The target was a metallo-beta-lactamase domain-containing protein from an unclassified Bradyrhizobium.

Target sequence: MPDQVIDDKKTITLGGTTLELNYVGRNHSDNSLVMRLPKEKLVFVVDFAPIESVQFRNIPDNASPLEYIASLKKLAALDWERMIPGHPYAGGRLGTKKDVEDDIAYMEDLSAEVKKAADAGKCFDTAMKEVKLPKYEKWANYEASLPANVERFCYWWGRGY

Starting binder sequence: SEAGIYIDENGVPISEGTPESLAEALEKALKNENFRKYMKERYGIELSPPEEDIKQLKKYLKQ

This is the structural model for those sequences.
């Protein structure tokens, strides 16, 4: 059974404003807390859930890709409608649940394609040049960061980091 | 280097910093009448100003 004495959620009331702190696990940060305003259906994230953008260039190695994906799923499961991002990747809009689901799908698609490349002995350089994810080719940073994203997953499939 | 919650030059609300530093940034943003007005007018999100210091939030985050 999970440890039920560790609280993943804390609610703090500041006069007329209710804040909910949610620990979503490790991802871009070792200690990723998201702030949710329950009445407003609003969450504040930093950079770990970008809007219509591939993941930031050198996906941090302090969290496994599986931990990162799990944190996005925890974010998606919270009760909110709009998300304030860390950067205006998608041309100046707030994020939605679909944007987080798309981030999850991107990470899962990337993981699967890099696994195929890793199993074929193509990590690192060949996979970094050849792995493409055409579904996401119009996302921000696709050309600039996809090879580094592939490299991160090569480490994961090859070495377990 | 400093956490912030603000409207950028493109009219987009941005949250920068770590989760721990965002408590101070959130308090500042909620106290800022122009930020609250913009969020209501642009996005239909009505925010309330805090009535007390969020020092308890910072203590929780340092545990």
């Amino acid at each position: 059974m999970p440890d039920q004495v560790i609280d993943d959620k804390k609610t703090i009331t500041l006069g007329g404003t209710t804040l909910e702190l949610n620990y979503v696990g490790r991802n871009h940060s070792d200690n990723s807390l998201v702030m949710r305003l329950p009445k407003e259906k609003l969450v504040f994230v930093v950079d770990f859930a970008p809007i219509e953008s591939v993941q930031f260039r050198n996906i941090p190695d302090n969290a496994s890709p599986l931990e990162y994906i799990a944190s996005l799923k925890k974010l998606a499961a919270l009760d909110w409608e709009r998300m304030i991002p860390g950067h205006p990747y998608a041309g100046g809009r707030l994020g939605t649940k679909k944007d987080v689901e798309d981030d999850i799908a991107y990470m899962e698609d990337l993981s699967a394609e890099v696994k195929k490349a890793a199993d074929a002995g193509k990590c690192f350089d060949t996979a970094m040049k050849e792995v493409k994810l055409p579904k996401y080719e119009k996302w921000a940073n696709y050309e600039a960061s996809l090879p580094a994203n592939v490299e991160r997953f090569c480490y994961w499939w090859g070495r377990g980091y | 280097s400093e956490a912030g919650i603000y409207i950028d030059e493109n009219g987009v609300p941005i949250s920068e910093g770590t989760p721990e530093s965002l408590a101070e940034a959130l308090e500042k943003a909620l106290k800022n009448e122009n930020f609250r007005k913009y969020m209501k007018e642009r996005y239909g999100i009505e925010l309330s100003p805090p009535e007390e210091d969020i020092k308890q939030l910072k203590k929780y985050l340092k545990q």

All structures and effects described here were computed, and none came from a binding measurement.

Round 1 introduced Pro19Lys and Glu20Arg into the binder's first helix. With both included, the binder was predicted to underperform the reference, meaning the best design so far, here the starting sequence. The pair added positive charge, but neither design could be placed reliably on the target, so contacts offered no explanation.

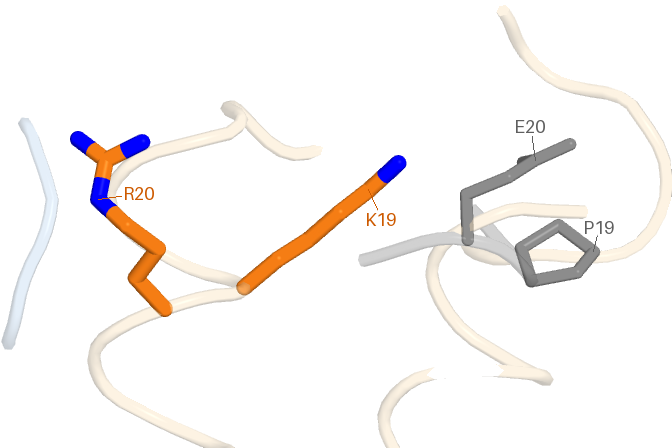
Pro19Lys and Glu20Arg, with the old binder laid onto the new pose, old side chains in gray and new ones in orange; target residues, blue in close-ups, are too distant to be drawn. Each close-up shows one of several predicted models, with close polar atoms joined by dashes; the text counts only contacts that most of the models share.

Round 2 tested Leu30Val in the same helix. In its presence, predicted binding appeared diminished. Valine is shorter than leucine and less suited to helices, which may have mattered, but the binding mode remained uncertain.

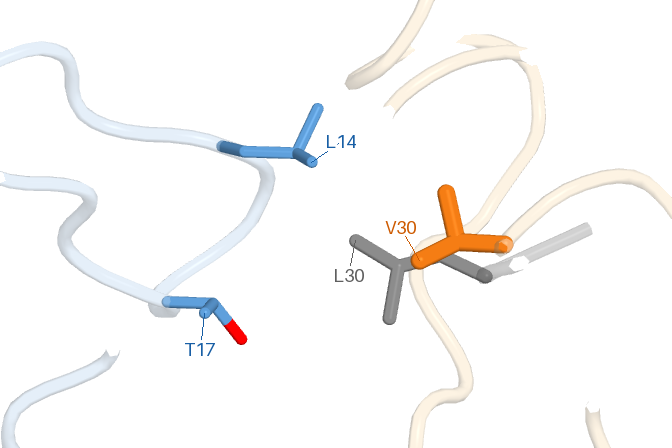
Leu30Val, with target Leu14 and Thr17.

Round 3 paired Leu30Ala with the loop mutation Leu47His. In this variant, predicted recognition of the target was poorer. Both mutations removed hydrophobic surface, but their effects could not be separated, and again no dependable pose emerged.

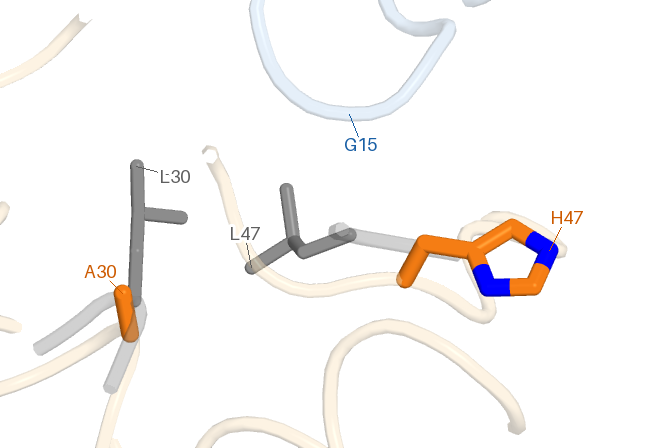
Leu47His and Leu30Ala, with target Gly15 and the old binder laid onto the new pose.

Round 4 combined Val12Asn in the second strand, Leu22Ile in the first helix, and Leu47Val and Pro49Ser in a loop. Per the model, binding moved downward relative to the reference. With the interface still undefined, the loss could not be traced to any one mutation. The starting sequence remained the reference.

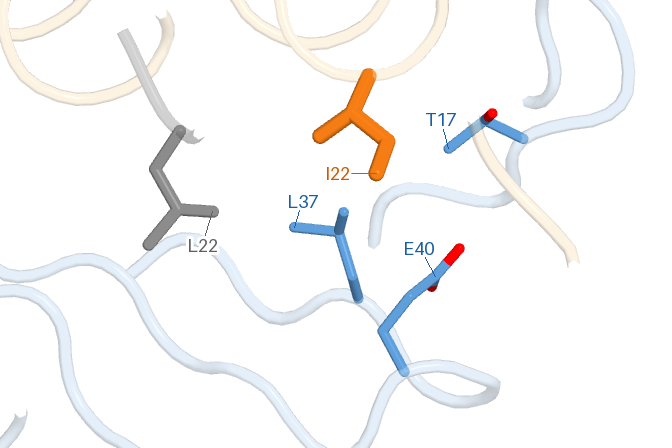
Leu22Ile, with target Thr17, Leu37 and Glu40 and the old binder laid onto the new pose.

Round 5 tried Glu16Tyr in the loop before the first helix; binding rose, per the model. The binder now took up a credible pose, in which Tyr16 grazed target Val46. Replacing a charge with an aromatic ring may have suited that nonpolar neighbor, although so light a contact hardly explained the gain. This variant became the reference.

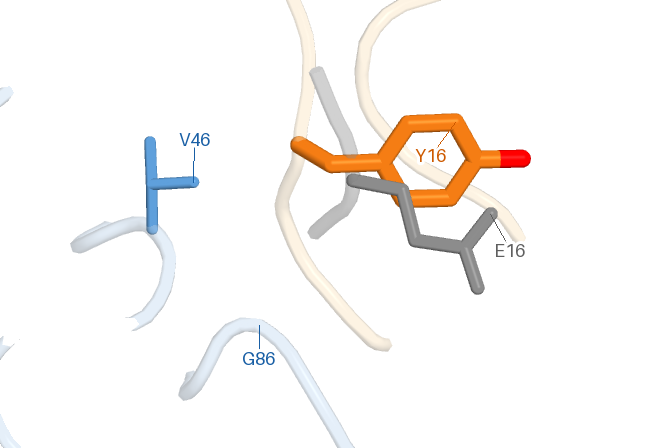
Glu16Tyr, with target Val46 and Gly86.

Round 6 brought Pro13Gln in the second strand and Leu26Val in the first helix, after which predicted binding was improved. Pro13 had rested against target Ile84 and Leu94, whereas Gln13 met Pro88. Val26 kept the leucine's contacts with target Met35 and Phe44 but not Leu19.

Nearby, binder Ile14 left target Gly86 and His87 for Phe44 and formed a backbone-to-backbone hydrogen bond with Pro85. Binder Met39 reached target Ile84, while binder Val12 lost target Gly92. Removing proline frees a backbone amide and may have let the strand settle against the target, but neither mutation was tested alone. Both were carried forward.

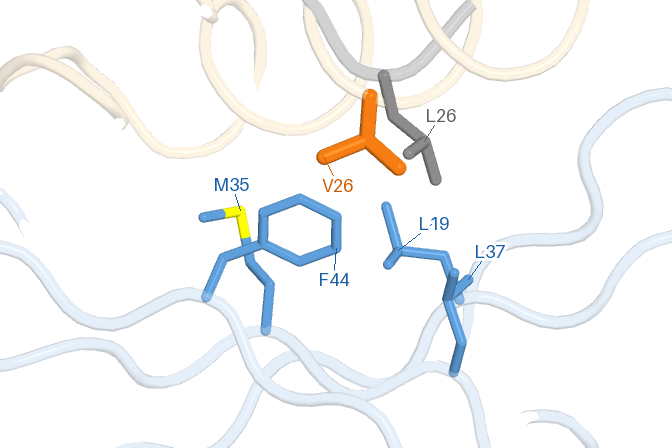
Leu26Val, with target Leu19, Met35, Leu37 and Phe44.

Round 7 tested the loop mutation Leu47Tyr. With it included, the binder was predicted to fall far short of the reference. Tyrosine lay against target Glu40, as leucine had, but binder Met39 lost target Ile84 and binder Ile45 lost target Arg82. The larger, more rigid side chain may have displaced the neighboring segment. Leu47 was retained.

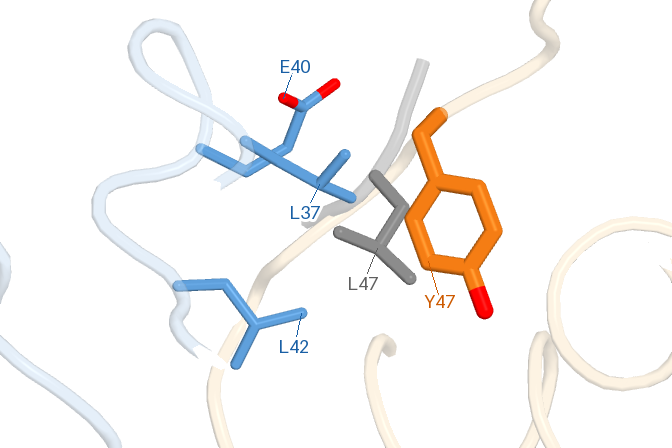
Leu47Tyr, with target Leu37, Glu40 and Leu42.

Round 8 introduced Leu61Asp and Lys62Asn near the binder's C-terminus. In their presence, predicted binding appeared enhanced. Neither original residue had touched the target consistently; afterwards, Asp61 only brushed target Thr13, and Asn62 still had no stable partner. The tail lost a hydrophobic side chain and became more negative, but the contacts did not account for the gain. Both mutations entered the reference.

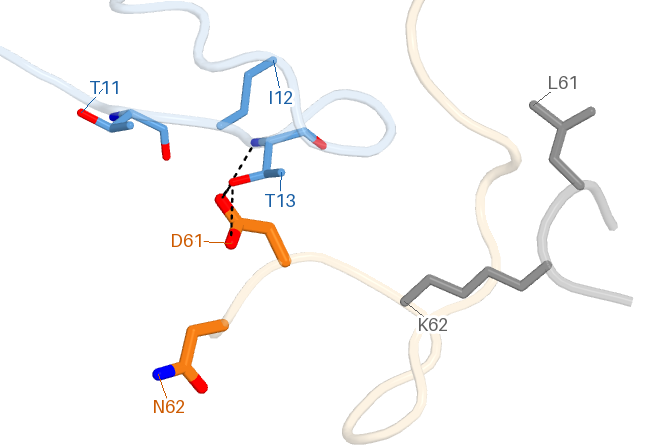
Leu61Asp and Lys62Asn, with target Thr11, Ile12 and Thr13 and the old binder laid onto the new pose.

Round 9 examined Leu22Met in the first helix. In this variant, modelled recognition of the target was better. Leucine had contacted target Met35, and methionine kept that partner while extending to Leu33. Its longer, flexible side chain probably fitted more closely over these nonpolar strand residues. Met22 was carried forward.

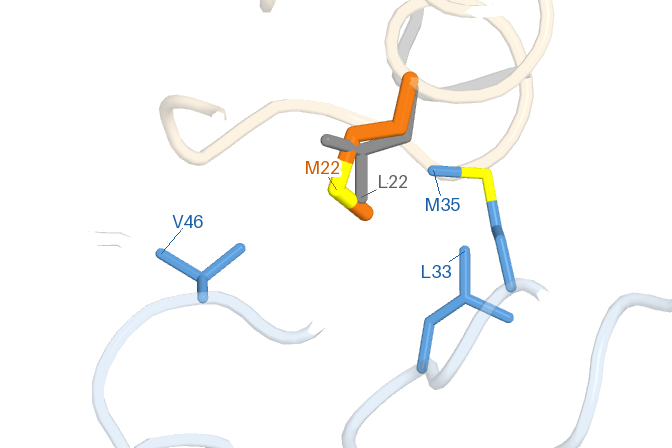
Leu22Met, with target Leu33, Met35 and Val46.

Round 10 made the loop mutation Ile45Trp. Per the model, binding moved downward. Isoleucine had leaned on target Arg82; tryptophan also reached Leu42 and Glu81 and hydrogen-bonded to the backbone of Glu40. However, the backbone of binder Tyr43 lost its hydrogen bond to target Arg82. The bulky indole may have made its new contacts at the expense of the surrounding fit, and it was not kept.

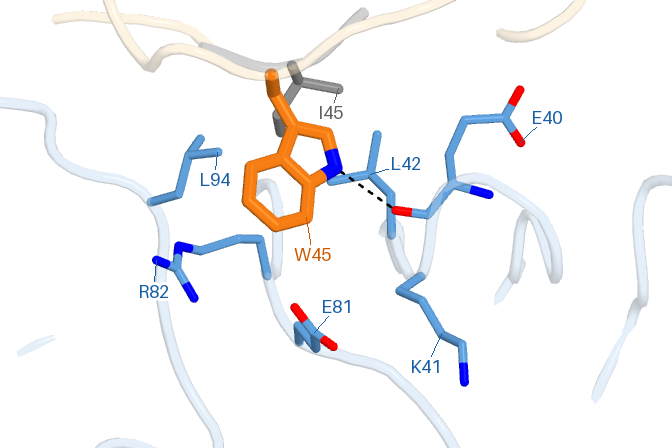
Ile45Trp, with target Glu40, Leu42, Glu81 and Arg82.

Round 11 tried Ile14Ser in the second strand; binding dropped, per the model. Serine preserved the main-chain hydrogen bond with target Pro85 and added one to the backbone of Val45, but gave up the isoleucine's packing against Phe44. Binder Met22 also lost target Leu33, and binder Tyr43 lost target Arg93. A small polar group apparently could not replace hydrophobic bulk here, so Ile14 stayed.

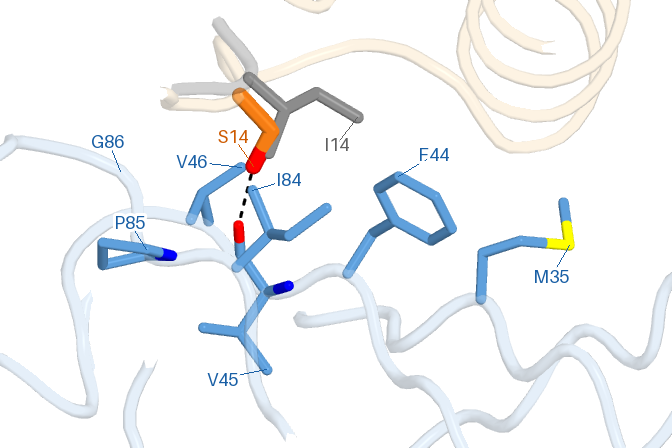
Ile14Ser, with target Phe44, Val45, Val46 and Pro85.

Round 12 introduced the loop mutation Glu46Ser, after which predicted binding was essentially unchanged. Both residues made only glancing contact with target Glu40. Removing a negative charge near that acidic residue brought no evident benefit, consistent with a peripheral position. The reference kept Glu46.

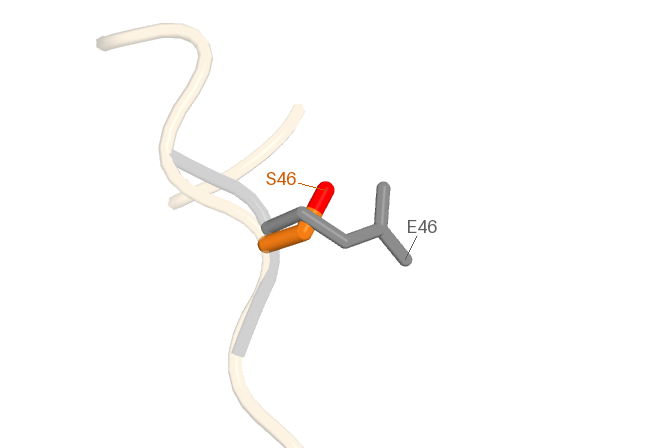
Glu46Ser, with no target residue near enough to be drawn.

Round 13 tested Ala23Arg in the first helix. With it included, the binder was predicted to track the reference closely. Alanine had lightly touched target Ile12, Leu19 and Met35. Arginine lay more fully against Ile12 and Leu21, presumably through its aliphatic stem, while binder Pro19 lost target Leu33. These changes may have offset each other, and Ala23 was retained.

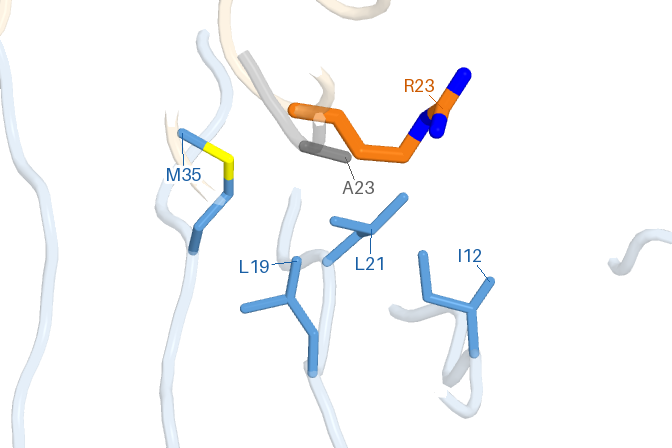
Ala23Arg, with target Ile12, Leu19, Leu21 and Met35.

Round 14 examined Ile45Leu. In its presence, predicted binding appeared unaffected. Leucine kept the contact with target Arg82 and added Leu42, and binder Glu52 came to rest against target Gly15. An aliphatic side chain of the same size thus seemed to be tolerated where tryptophan had been unfavorable, although the extra contacts gave no advantage. The reference kept Ile45.

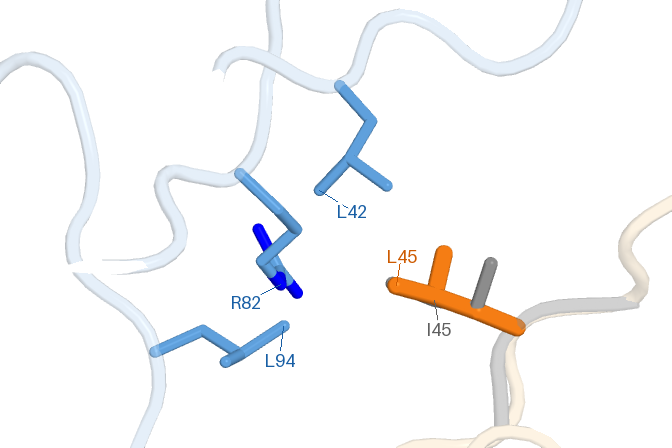
Ile45Leu, with target Leu42, Arg82 and Leu94.

Round 15 combined the loop mutations Asn10Asp, Tyr16Glu and Pro49Val with Glu27Pro in the first helix. In this variant, predicted recognition of the target was better. Asn10 had sat against target Pro88, whereas Asp10 only skimmed Pro88, Gly91 and Gly92. The restored Glu16 pressed against target Val46, where tyrosine had merely grazed Ser29 and Val46. Position 27 kept its contact with target Leu14, and position 49 its marginal one with Thr17.

Elsewhere, binder Ser48 gained hydrogen bonds to target Thr17 and, through its backbone, to Glu40, and binder Ala23 settled against target Leu21. Binder Pro19 lost target Leu33, and binder Leu47 lost target Glu40. Better anchoring of the Ser48 loop was a plausible source of the gain, but no single mutation could be credited. All four were carried forward, so the tyrosine that had helped in round 5 was evidently dispensable in this background.

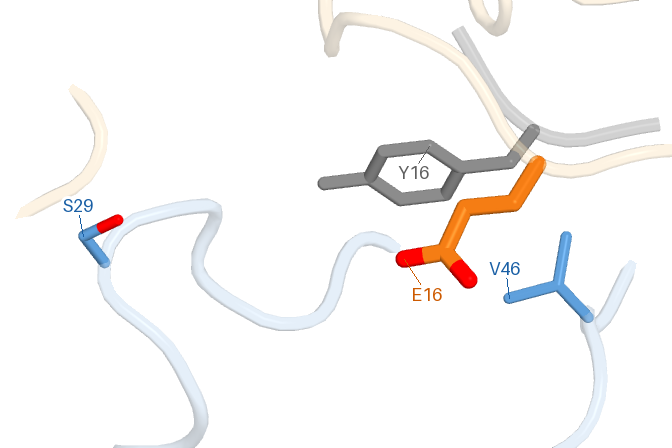
Tyr16Glu, with target Ser29 and Val46.

Round 16 paired Glu16Gly with Met39Gly in the second helix. Per the model, binding moved sharply downward, and the binder could no longer be positioned with confidence. The mutations removed side chains that had rested on target Val46 and Ile84, respectively. Glycine also loosens the backbone and tends to destabilize helices, so both packing and fold may have suffered. The contribution of each mutation was unresolved, and neither was kept.

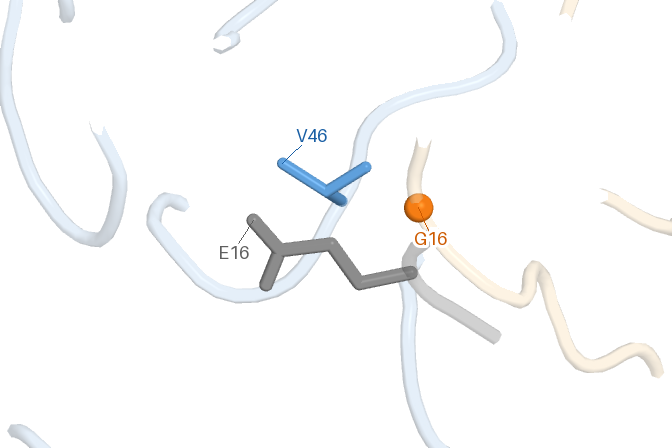
Glu16Gly, with target Val46.

Round 17 tried Ile45Phe; binding dropped, per the model. Phenylalanine added target Glu40 and Leu42 to the existing Arg82 contact. Binder Pro27 gained target Leu19, binder Leu47 regained target Glu40, and binder Asp53 hydrogen-bonded to target Thr17. However, binder Ser48 lost its hydrogen bonds to target Thr17 and Glu40. As with tryptophan, an aromatic ring at position 45 appeared to disturb nearby hydrogen bonding, and Ile45 was retained.

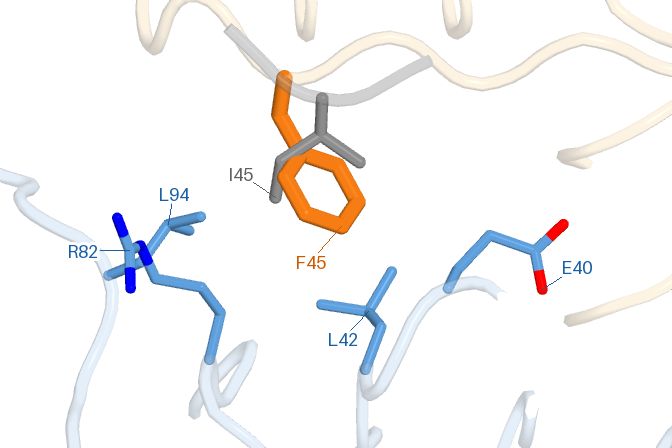
Ile45Phe, with target Glu40, Leu42, Arg82 and Leu94.

The best design overall was that of round 15, which had a confidently modelled interface and was predicted to bind far better than the starting sequence. It carried Asn10Asp, Pro13Gln, Leu22Met, Leu26Val, Glu27Pro, Pro49Val, Leu61Asp and Lys62Asn.

Final binder sequence: SEAGIYIDEDGVQISEGTPESMAEAVPKALKNENFRKYMKERYGIELSVPEEDIKQLKKYDNQ

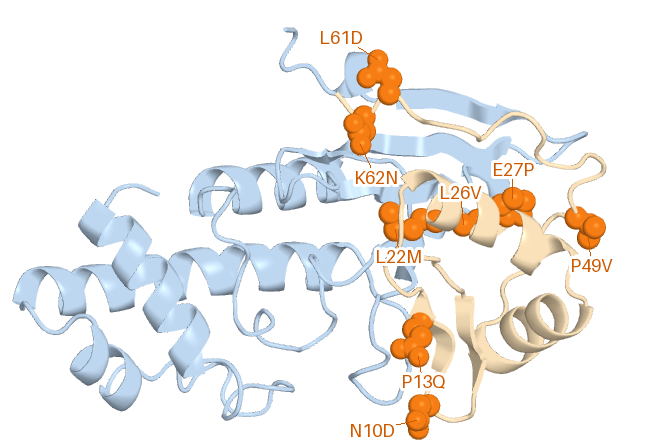
The whole final complex, with the target in pale blue, the binder in pale orange and side chains that differ from the start as orange spheres.

Taken together, the predictions favored nonpolar coverage of the target's strands. Binder Ile14 needed hydrophobic bulk against target Phe44 and Val46, alongside its backbone bond to Pro85. Methionine was preferred to leucine at binder position 22, beside target Met35, and binder Val26 covered target Leu19, Met35, Leu37 and Phe44. Among the other binder residues, Ile5 met target Phe44, Leu30 met Leu37, and Val12 and Met39 met Ile84.

Around this core, the favored design held the target's edges through hydrogen bonds. Binder Arg42 and Tyr43 bonded to target Gly91, Gly92 and Arg82, binder Ser48 to target Thr17 and Glu40, and the backbones of binder Glu51 and Glu52 to target Leu14. These binder residues were never mutated, so their importance was inferred from the modelled contacts.

The predictions favored isoleucine or leucine at binder position 45 and leucine at 47, and tolerated arginine at 23 and serine at 46. They disfavored aromatic rings at 45 and 47, serine at 14, and paired glycines at 16 and 39. Additional contacts did not improve predicted binding when they came at the cost of existing hydrophobic packing or hydrogen bonds.